# Shaping a helical minibinder for a Pseudomonas PBECR2 domain

The site posed a problem of mixed chemistry. A few nonpolar side chains on the target's strands and an adjoining helix lay among arginines, lysines and scattered acidic residues. A binder had to cover the greasy surface while accommodating charges that are costly to strip of water. The target was a PBECR2 nuclease fold domain-containing protein from Pseudomonas, and the binder was a 63-residue, three-helix miniprotein.

Target sequence: MSTATPALSTAAPAPRISEEKGQPTWVDAGLQDLRTLEREYRSPAIDEIPHAASHEEAIEAVASYLGFKDASEISLSVDTPLGMVLIRRDSIYHIVEKRQDARERYVGLAMNTLTNPYEVWKVAFTNNTHRLAYIGVYESKRQMLVSVTMENGRMLWNFMHCDAKALNRHRHGELLYRRHPEALVPGKEKAA

Starting binder: QTRLEYLTDMANFVLFEYREAGGSLDVSKWEDEDFQKLGLKFVQDMDAGYTFEEFYKYIDSLN

The predicted pose of the binder on its target:
Amino acid sequence: MSTATPALSTAAPAPRISEEKGQPTWVDAGLQDLRTLEREYRSPAIDEIPHAASHEEAIEAVASYLGFKDASEISLSVDTPLGMVLIRRDSIYHIVEKRQDARERYVGLAMNTLTNPYEVWKVAFTNNTHRLAYIGVYESKRQMLVSVTMENGRMLWNFMHCDAKALNRHRHGELLYRRHPEALVPGKEKAA
Amino acid sequence: QTRLEYLTDMANFVLFEYREAGGSLDVSKWEDEDFQKLGLKFVQDMDAGYTFEEFYKYIDSLN
Repeated sequence: MSTATPALSTAAPAPRISEEKGQPTWVDAGLQDLRTLEREYRSPAIDEIPHAASHEEAIEAVASYLGFKDASEISLSVDTPLGMVLIRRDSIYHIVEKRQDARERYVGLAMNTLTNPYEVWKVAFTNNTHRLAYIGVYESKRQMLVSVTMENGRMLWNFMHCDAKALNRHRHGELLYRRHPEALVPGKEKAA
Repeated sequence: QTRLEYLTDMANFVLFEYREAGGSLDVSKWEDEDFQKLGLKFVQDMDAGYTFEEFYKYIDSLN
């Protein structure tokens, strides 16, 4: 009797997905390095909300901030420069599930970045998908990346605070939106 | 923002990127100093010209 060889769980891991290499960058487009962006082009700083004591409290704090009225409200409409989008309550779980970074504190930056981004880039990924990178620059040390993916007709979003150097890395692909379309700076800026 | 806060932010950022790329690392027993060390190494390696893919191999080695 032949038995099927069990699928070895220790075989090569699933292929890693990543941003496609060689996509045109903010440097190629003649845009300014975010590290040296003048204050007049930055959004005002937005206060943190408190660090939540638990995953459940973090979900509720974020949902309340975004305007969800109660647990039965599945989605909210948000007006963005690229049109209306539906943000889903069940996306909050994944944003705040890792408690060590306490990302709920920066939901104000995330919401503002979605509705009033400095730039939006369409970034190609190695699994034949793309993500929209909403770029948020502020009068603060922390800046904001909001990532939007459409999966099977369903919008998924995520966000992460970072510095301007890290944020520059996400400024590649197809530039879909600029808040200040007339503000190109002649010459090259040093890449982040 | 203090230097230690910055390094922690950088650690959390690169762990976010690593997870988005399909990586998994159990940090449940990590102390603040472990995150600060990861953040410092990330900043130093990026300054030295390493790619994210090359840095992810270092994170893989921590498993």

All structures and binding outcomes here came from computation, and none was measured. Each variant was made from the best design up to that point, called the working design, and compared with it. Mutations always refer to the binder.

## Contacts near target Lys165, Asp163 and Ile17

Glu5→Leu/Asp47→Thr greatly reduced predicted binding. Asp47, on binder helix 2, had formed a salt bridge with target Lys165, while Glu5 on helix 1 had no consistent partner. The variant could not be placed reliably on the target, so its contacts were unknown. Loss of the charge pair was a plausible cause, though the two mutations could not be separated. The starting design was kept.

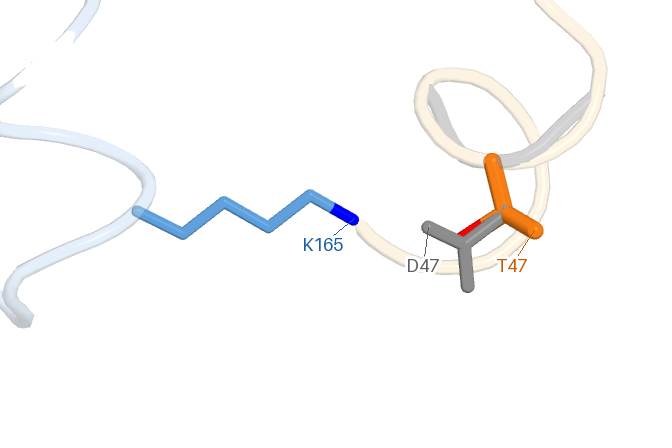
Asp47→Thr near target Lys165, overlaid on the earlier pose, with the old side chain gray, the new one orange and target residues blue. The close-ups each come from a single predicted structure, whose polar contacts are dashed; the text counts only contacts that most of the models share.

Met10→Arg/Lys57→Ala also scored far below the starting design. Met10 on helix 1 had rested against target Asp163, and Lys57 on helix 3 had made no lasting contact. An arginine beside an aspartate might seem attractive, but no dependable binding arrangement emerged. Its large charged group may have fitted poorly, or the binder may have missed Lys57.

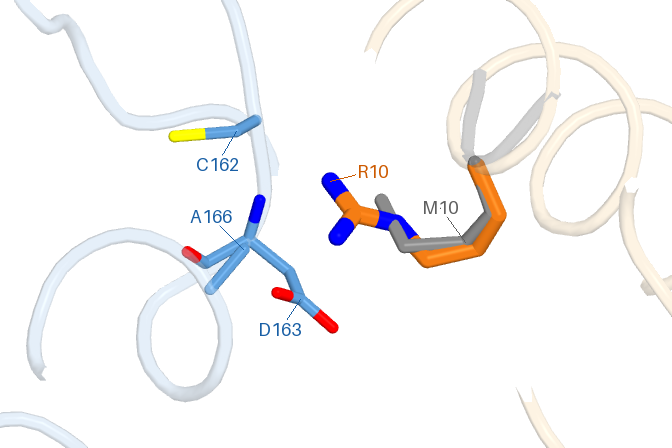
Met10→Arg overlaid on the earlier pose, beside target Cys162, Asp163 and Ala166.

Tyr6→His/Ala21→His improved predicted binding. Both positions lay on helix 1. His6 kept the hydrogen bond that tyrosine had made to target Asp163, with less packing. Ala21 had touched target Arg16 and formed a backbone hydrogen bond with Ile17. His21 preserved that bond and traded the Arg16 contact for packing along target Ile17, Ser18 and Glu19, plus a hydrogen bond to Glu19.

A ring that can both cover a loop and donate a hydrogen bond seemed well suited here, although neither histidine was tested alone. The gain came despite binder Arg19 now lying near the like charge of target Arg103. This variant became the working design.

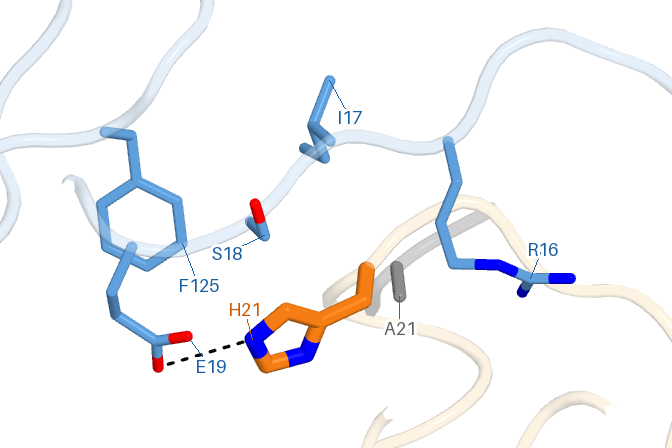
Ala21→His with target Arg16, Ile17, Ser18, Glu19 and Phe125.

## Helix 1 across the strands and the Arg142 loop

With Asp9→Asn/Phe35→Tyr, predicted affinity was much lower. Asp9 on helix 1 had paired with target Arg142, and Phe35 on helix 2 had leaned on target Gln100. Both changes were small in shape, yet the model no longer settled on a clear complex. Asparagine removed the charge needed for a salt bridge, and tyrosine added a hydroxyl that would need water or a partner. Either could have mattered.

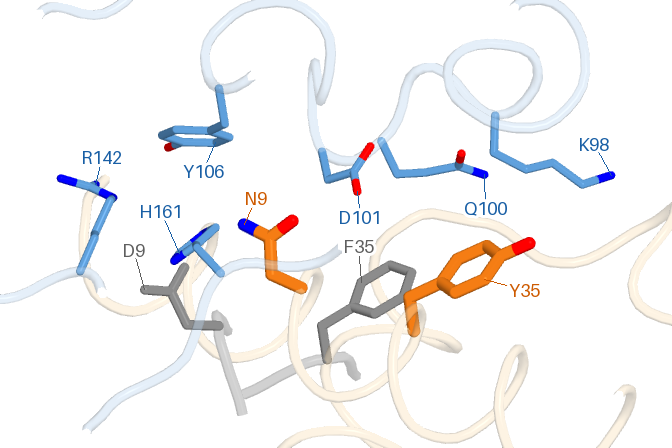
Asp9→Asn/Phe35→Tyr with target residues including Gln100, Arg142 and His161.

Asp9→Tyr/Phe13→Ile was expected to hurt binding severely. The acid facing target Arg142 was again removed, this time along with the helix 1 ring that lay against target Cys162, Ala166 and His170. The variant's position on the target was uncertain. Isoleucine is hydrophobic, but its short, branched shape may not have covered the same surface as phenylalanine.

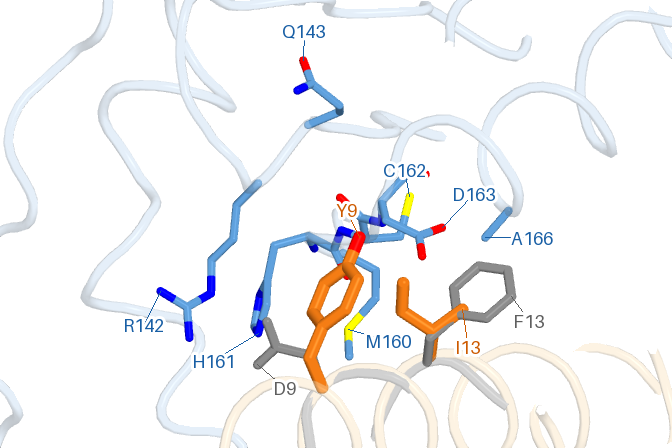
Phe13→Ile/Asp9→Tyr overlaid on the earlier pose, near target Arg142, Cys162 and Ala166.

Glu17→Ile/Arg19→Met fell far below the working design. Each original helix 1 residue had an apparent electrostatic flaw. Binder Glu17 sat near target Glu19, and binder Arg19, which touched target Lys98, sat near target Arg103. Removing both charges nevertheless left no trustworthy placement. Glu17 had also hydrogen-bonded to target His170, which an isoleucine side chain cannot do, and that loss may have outweighed any relief from repulsion.

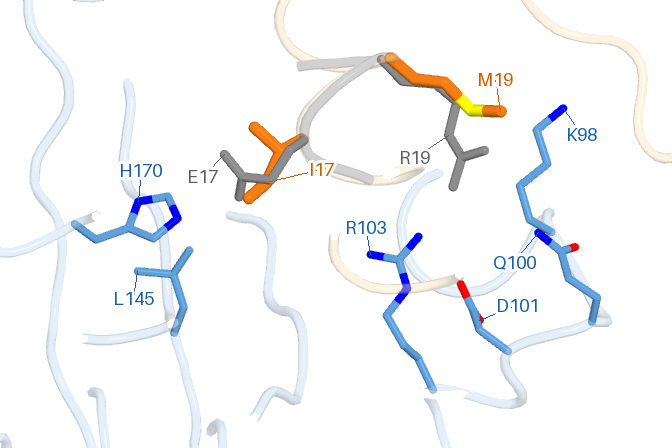
Arg19→Met/Glu17→Ile overlaid on the earlier pose, with target Lys98, Arg103 and His170.

Predicted binding dropped sharply with Asn12→Leu/Phe16→Ile. Binder Asn12 had touched target Asp101, while Phe16, one helical turn along, had spread across target Arg103, Asn158, Phe159 and Met160. The new contacts could not be established. Leucine offered no polar group to the aspartate, and isoleucine lacked the broad face that had lain on the strand.

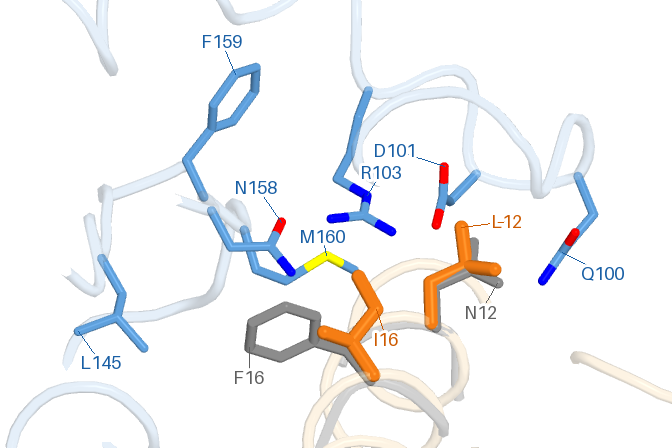
Phe16→Ile/Asn12→Leu overlaid on the earlier pose, with target Asp101, Arg103 and Asn158 to Met160.

Glu5→Ser/Glu17→Gln gave a much lower predicted affinity. Binder Glu5 had only grazed target Arg142, and Glu17 had been bonded to target His170. Glutamine matches glutamate in size and can still form hydrogen bonds, yet the complex became ill defined. Negative charge may therefore have mattered at one or both positions, as would be reasonable against so basic a site.

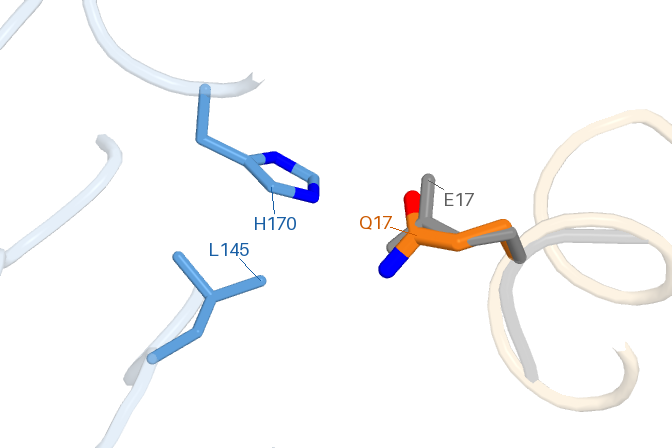
Glu17→Gln overlaid on the earlier pose, near target Leu145 and His170.

Gln1→Met/Phe16→Ala scored far below the working design. Gln1, at the binder's N-terminus, had touched target Lys141. Alanine at position 16 removed the entire ring from the surface around target Met160, and no convincing complex was found. The missing ring seemed the likelier cause, though the terminal change could not be excluded.

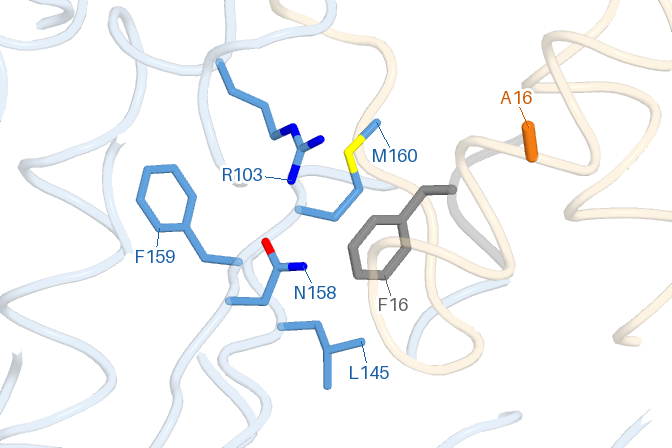
Phe16→Ala overlaid on the earlier pose, with target Arg103, Leu145 and Asn158 to Met160.

For Phe13→Trp/Glu20→Leu, predicted binding was heavily reduced. Binder Glu20, late in helix 1, had held target Arg131 through a salt bridge and a hydrogen bond involving backbone. Leucine could not replace the charge pairing, and tryptophan may have been too bulky for the space by target Cys162, Ala166 and His170. With the binding arrangement unresolved, both explanations remained inferences.

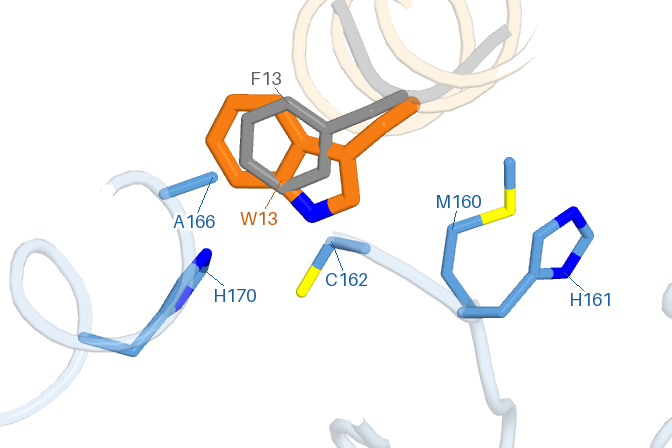
Phe13→Trp overlaid on the earlier pose, among target Met160, Cys162, Ala166 and His170.

Phe13→Leu/Glu17→Asp was expected to hurt binding greatly as well. Here the contacts could be read, and locally they looked reasonable. Leu13 retained the phenylalanine's partners and also touched target Met160. Asp17 kept the hydrogen bond to target His170, was no longer close to target Glu19, and gained a salt bridge with target Arg169.

Elsewhere, binder Asn12 lost target Asp101 and Phe16 lost target Arg103. Binder Met10 moved from target Asp163 to Ala166, His6 touched target Lys165, and binder Asp9 came close to the like charge of Asp163. The two shorter side chains may have let helix 1 settle in a less favorable position, a cost that a new salt bridge did not offset.

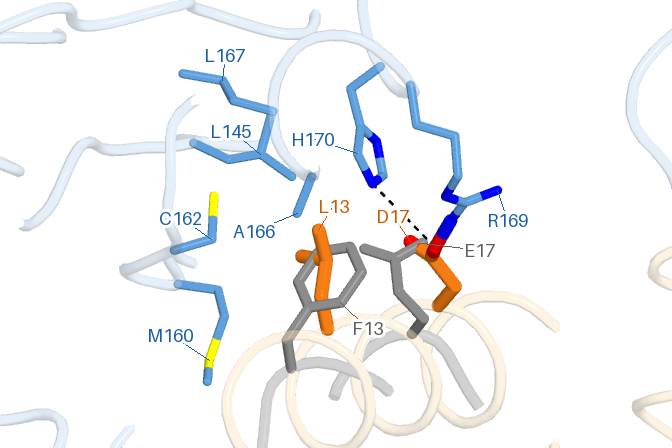
Phe13→Leu/Glu17→Asp with target Met160, Cys162, Ala166, Arg169 and His170.

## The target's N-terminal loop and the flanking helices

His6→Phe/His21→Asp lowered predicted affinity by a wide margin. Phe6 touched target Asp163 but could not hydrogen-bond to it. Asp21 gave up the histidine's contacts with target Ile17, Ser18 and Glu19 and paired with target Arg131. Meanwhile, binder Glu20 lost its own bridge to that arginine, and Phe13 lost contact with target His170. The new acid seemed merely to have taken over its neighbor's partner while letting go of the loop. Binder Glu17 moved clear of target Glu19, but this did not compensate.

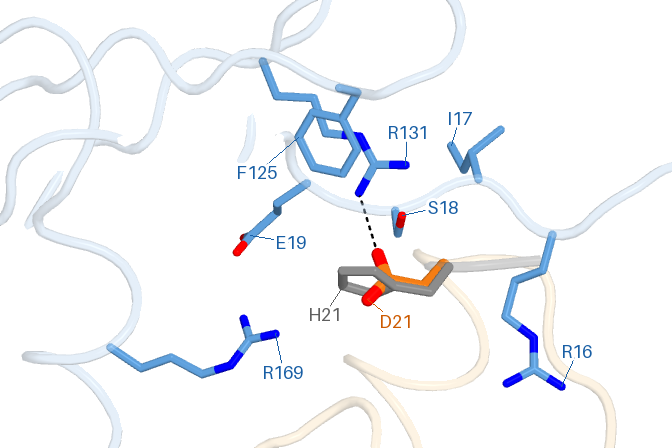
His21→Asp with target Arg16 to Glu19, Phe125, Arg131 and Arg169.

Phe35→Glu/Glu53→Tyr came in far below the working design. A charged group replaced the helix 2 ring that had rested on target Gln100, and helix 3 lost an acid that had lightly brushed target Ser18 and Lys21. The variant had no well-defined position. These modest contacts did not explain so large a loss, and disturbance of the binder's own packing was also possible.

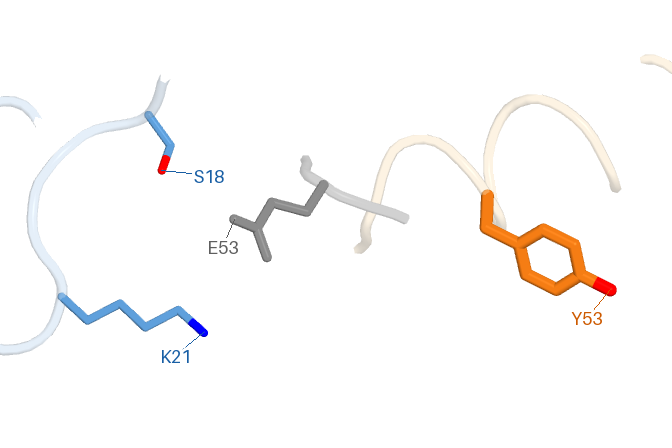
Glu53→Tyr overlaid on the earlier pose, near target Ser18 and Lys21.

Phe16→Ala/Asp60→Glu produced a steep fall in predicted binding, with no reliable model of the complex. Asp60 on helix 3 had formed a salt bridge with target Arg16, and glutamate retained that charge on a longer side chain. Alanine at binder position 16 had now fared badly with two different companions, strengthening the inference that the ring was needed on the target's strand.

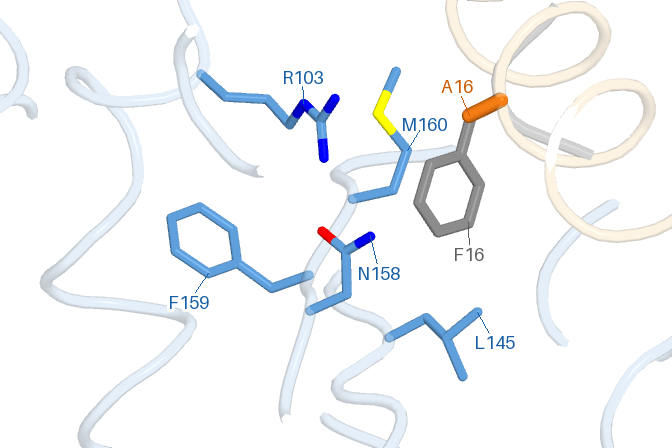
Phe16→Ala overlaid on the earlier pose, facing target Leu145 and Asn158 to Met160.

Phe52→Leu/Asn63→Tyr raised predicted affinity. On helix 3, Phe52 had touched target Arg169, whereas Leu52 had no consistent contact. At the binder's C-terminus, Asn63 had lacked a partner, and Tyr63 now lay against target Ala11, Ala12 and Pro13, small nonpolar residues that could suit an aromatic face.

Helix 1 contacts changed too. Binder Phe13 reached target Leu145 and Met160, Asp9 touched target His161, and Glu17 was no longer near target Glu19. Binder Phe16 lost target Arg103, and His21 lost target Ser18. The gain could have come from the new terminal contact or from better seating of helix 1. Both mutations were carried into the working design.

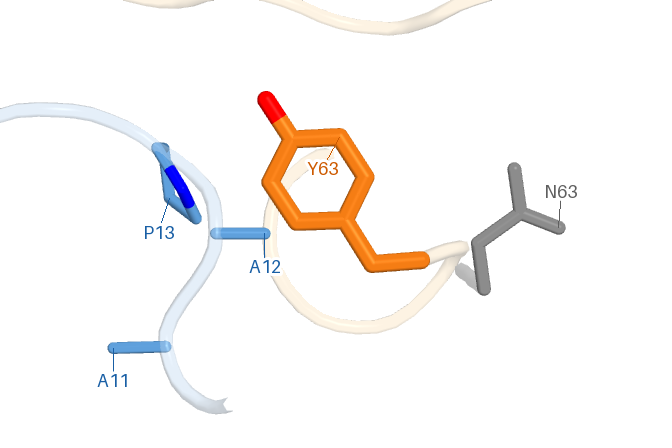
Asn63→Tyr beside target Ala11, Ala12 and Pro13.

## Polar contacts along helix 1 and the binder's tail

Asp9→Asn/Tyr63→Leu was predicted to bind far less well than this working design. It removed the charge paired with target Arg142, next to His161, and the ring lying on target Ala11 to Pro13. No clear placement remained. Every replacement of Asp9 had accompanied a large loss, which suggested that its charge mattered, although it was never changed alone.

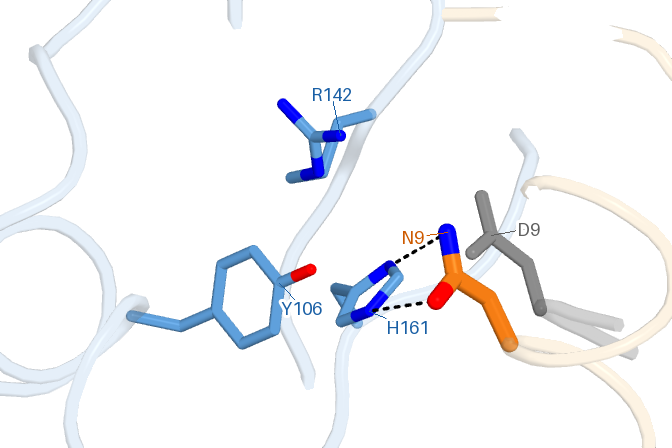
Asp9→Asn with target Tyr106, Arg142 and His161.

Glu17→Trp/Tyr63→Gln also scored far lower, and its binding geometry was uncertain. Binder Glu17 had both touched and hydrogen-bonded to target His170, and tryptophan put a large neutral ring in its place. Glutamine at the terminus offered less nonpolar surface to the target's alanines and proline. Both changes could have contributed.

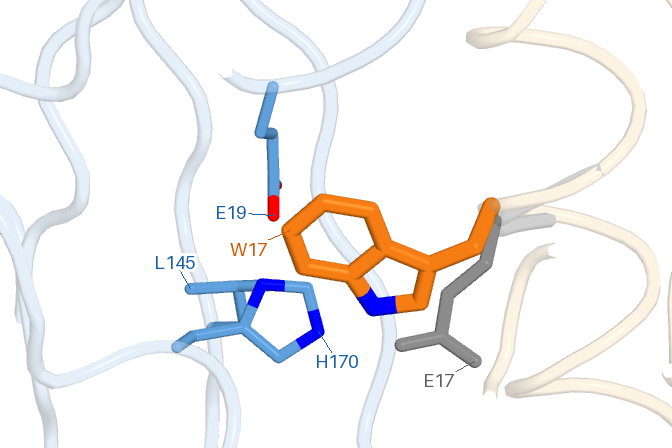
Glu17→Trp overlaid on the earlier pose, with target Glu19, Leu145 and His170.

Met10→Gln/Arg19→Met was expected to help binding. Met10 had lain against target Cys162 and Asp163, and Gln10 instead hydrogen-bonded to Asp163, while binder His6 lost its bond to that residue. A neutral amide may have suited this spot better than either methionine or the bulkier arginine. Binder Arg19 had by then been bridging to target Glu97 while sitting near the positive Lys98. Met19 gave up both the bridge and the repulsion, and nestled against Lys98.

Binder Glu17 also gained a salt bridge with target Arg169, and His21 made contact with target Ser18 and hydrogen-bonded to Glu19. Binder Met46 lost its contact with Arg169. Because Met19 was tolerated here, the earlier loss with Glu17→Ile/Arg19→Met more likely arose from the isoleucine, though the backgrounds differed. This variant became the working design.

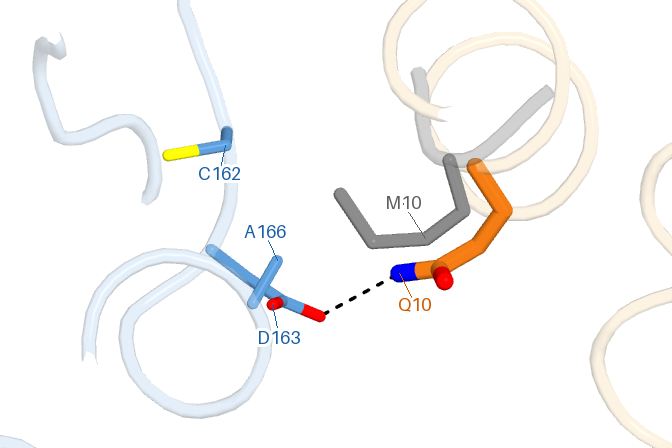
Met10→Gln with target Cys162, Asp163 and Ala166.

## The interface as a whole

The best design overall carried Tyr6→His/Met10→Gln/Arg19→Met/Ala21→His/Phe52→Leu/Asn63→Tyr. Its predicted binding was greatly improved over the start, and its interface was modelled with confidence.

Final binder: QTRLEHLTDQANFVLFEYMEHGGSLDVSKWEDEDFQKLGLKFVQDMDAGYTLEEFYKYIDSLY

In this complex, binder Glu5 joined Asp9 at target Arg142, Glu53 paired with target Lys21, and Leu52 touched target Arg169. The binder loop at Val27 and Ser28 made backbone hydrogen bonds to target Gln100. Tyr63's contact with the target's N-terminal loop was no longer evident, so its contribution remained uncertain.

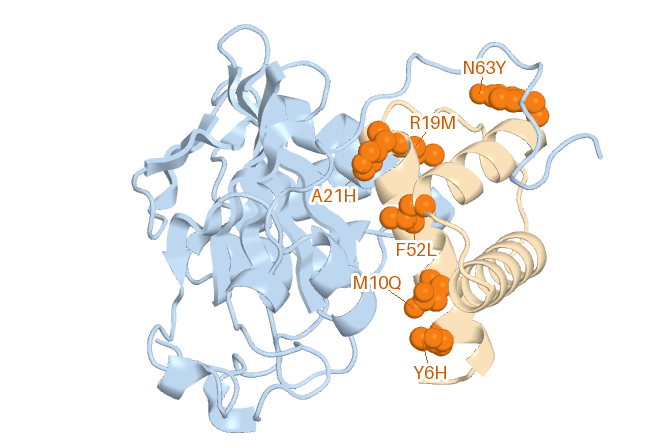
The whole final complex, with the target pale blue, the binder pale orange and side chains that differ from the start as orange spheres.

The predictions favored an interface carried by helix 1, with phenylalanine at binder positions 13 and 16 covering the target surface around Leu145, Asn158 to Cys162, Ala166 and His170. Around those rings they favored acids: binder Asp9 for target Arg142, Glu17 for Arg169 and His170, and Glu20 for Arg131, supported from helix 3 by Asp60 for target Arg16. At the edges, they favored a neutral hydrogen-bond donor at position 10 for target Asp163, an uncharged chain at 19 beside target Lys98, and histidine at 21 along target Ile17 to Glu19.

Designs were predicted to fare worse when they shrank or enlarged the central rings, neutralized the helix 1 acids, replaced Phe35, or added an acid at 21 that appeared to compete with Glu20. Since mutations always came in pairs, these preferences were inferred, with the firmest support for keeping Asp9, Phe13, Phe16 and Glu17.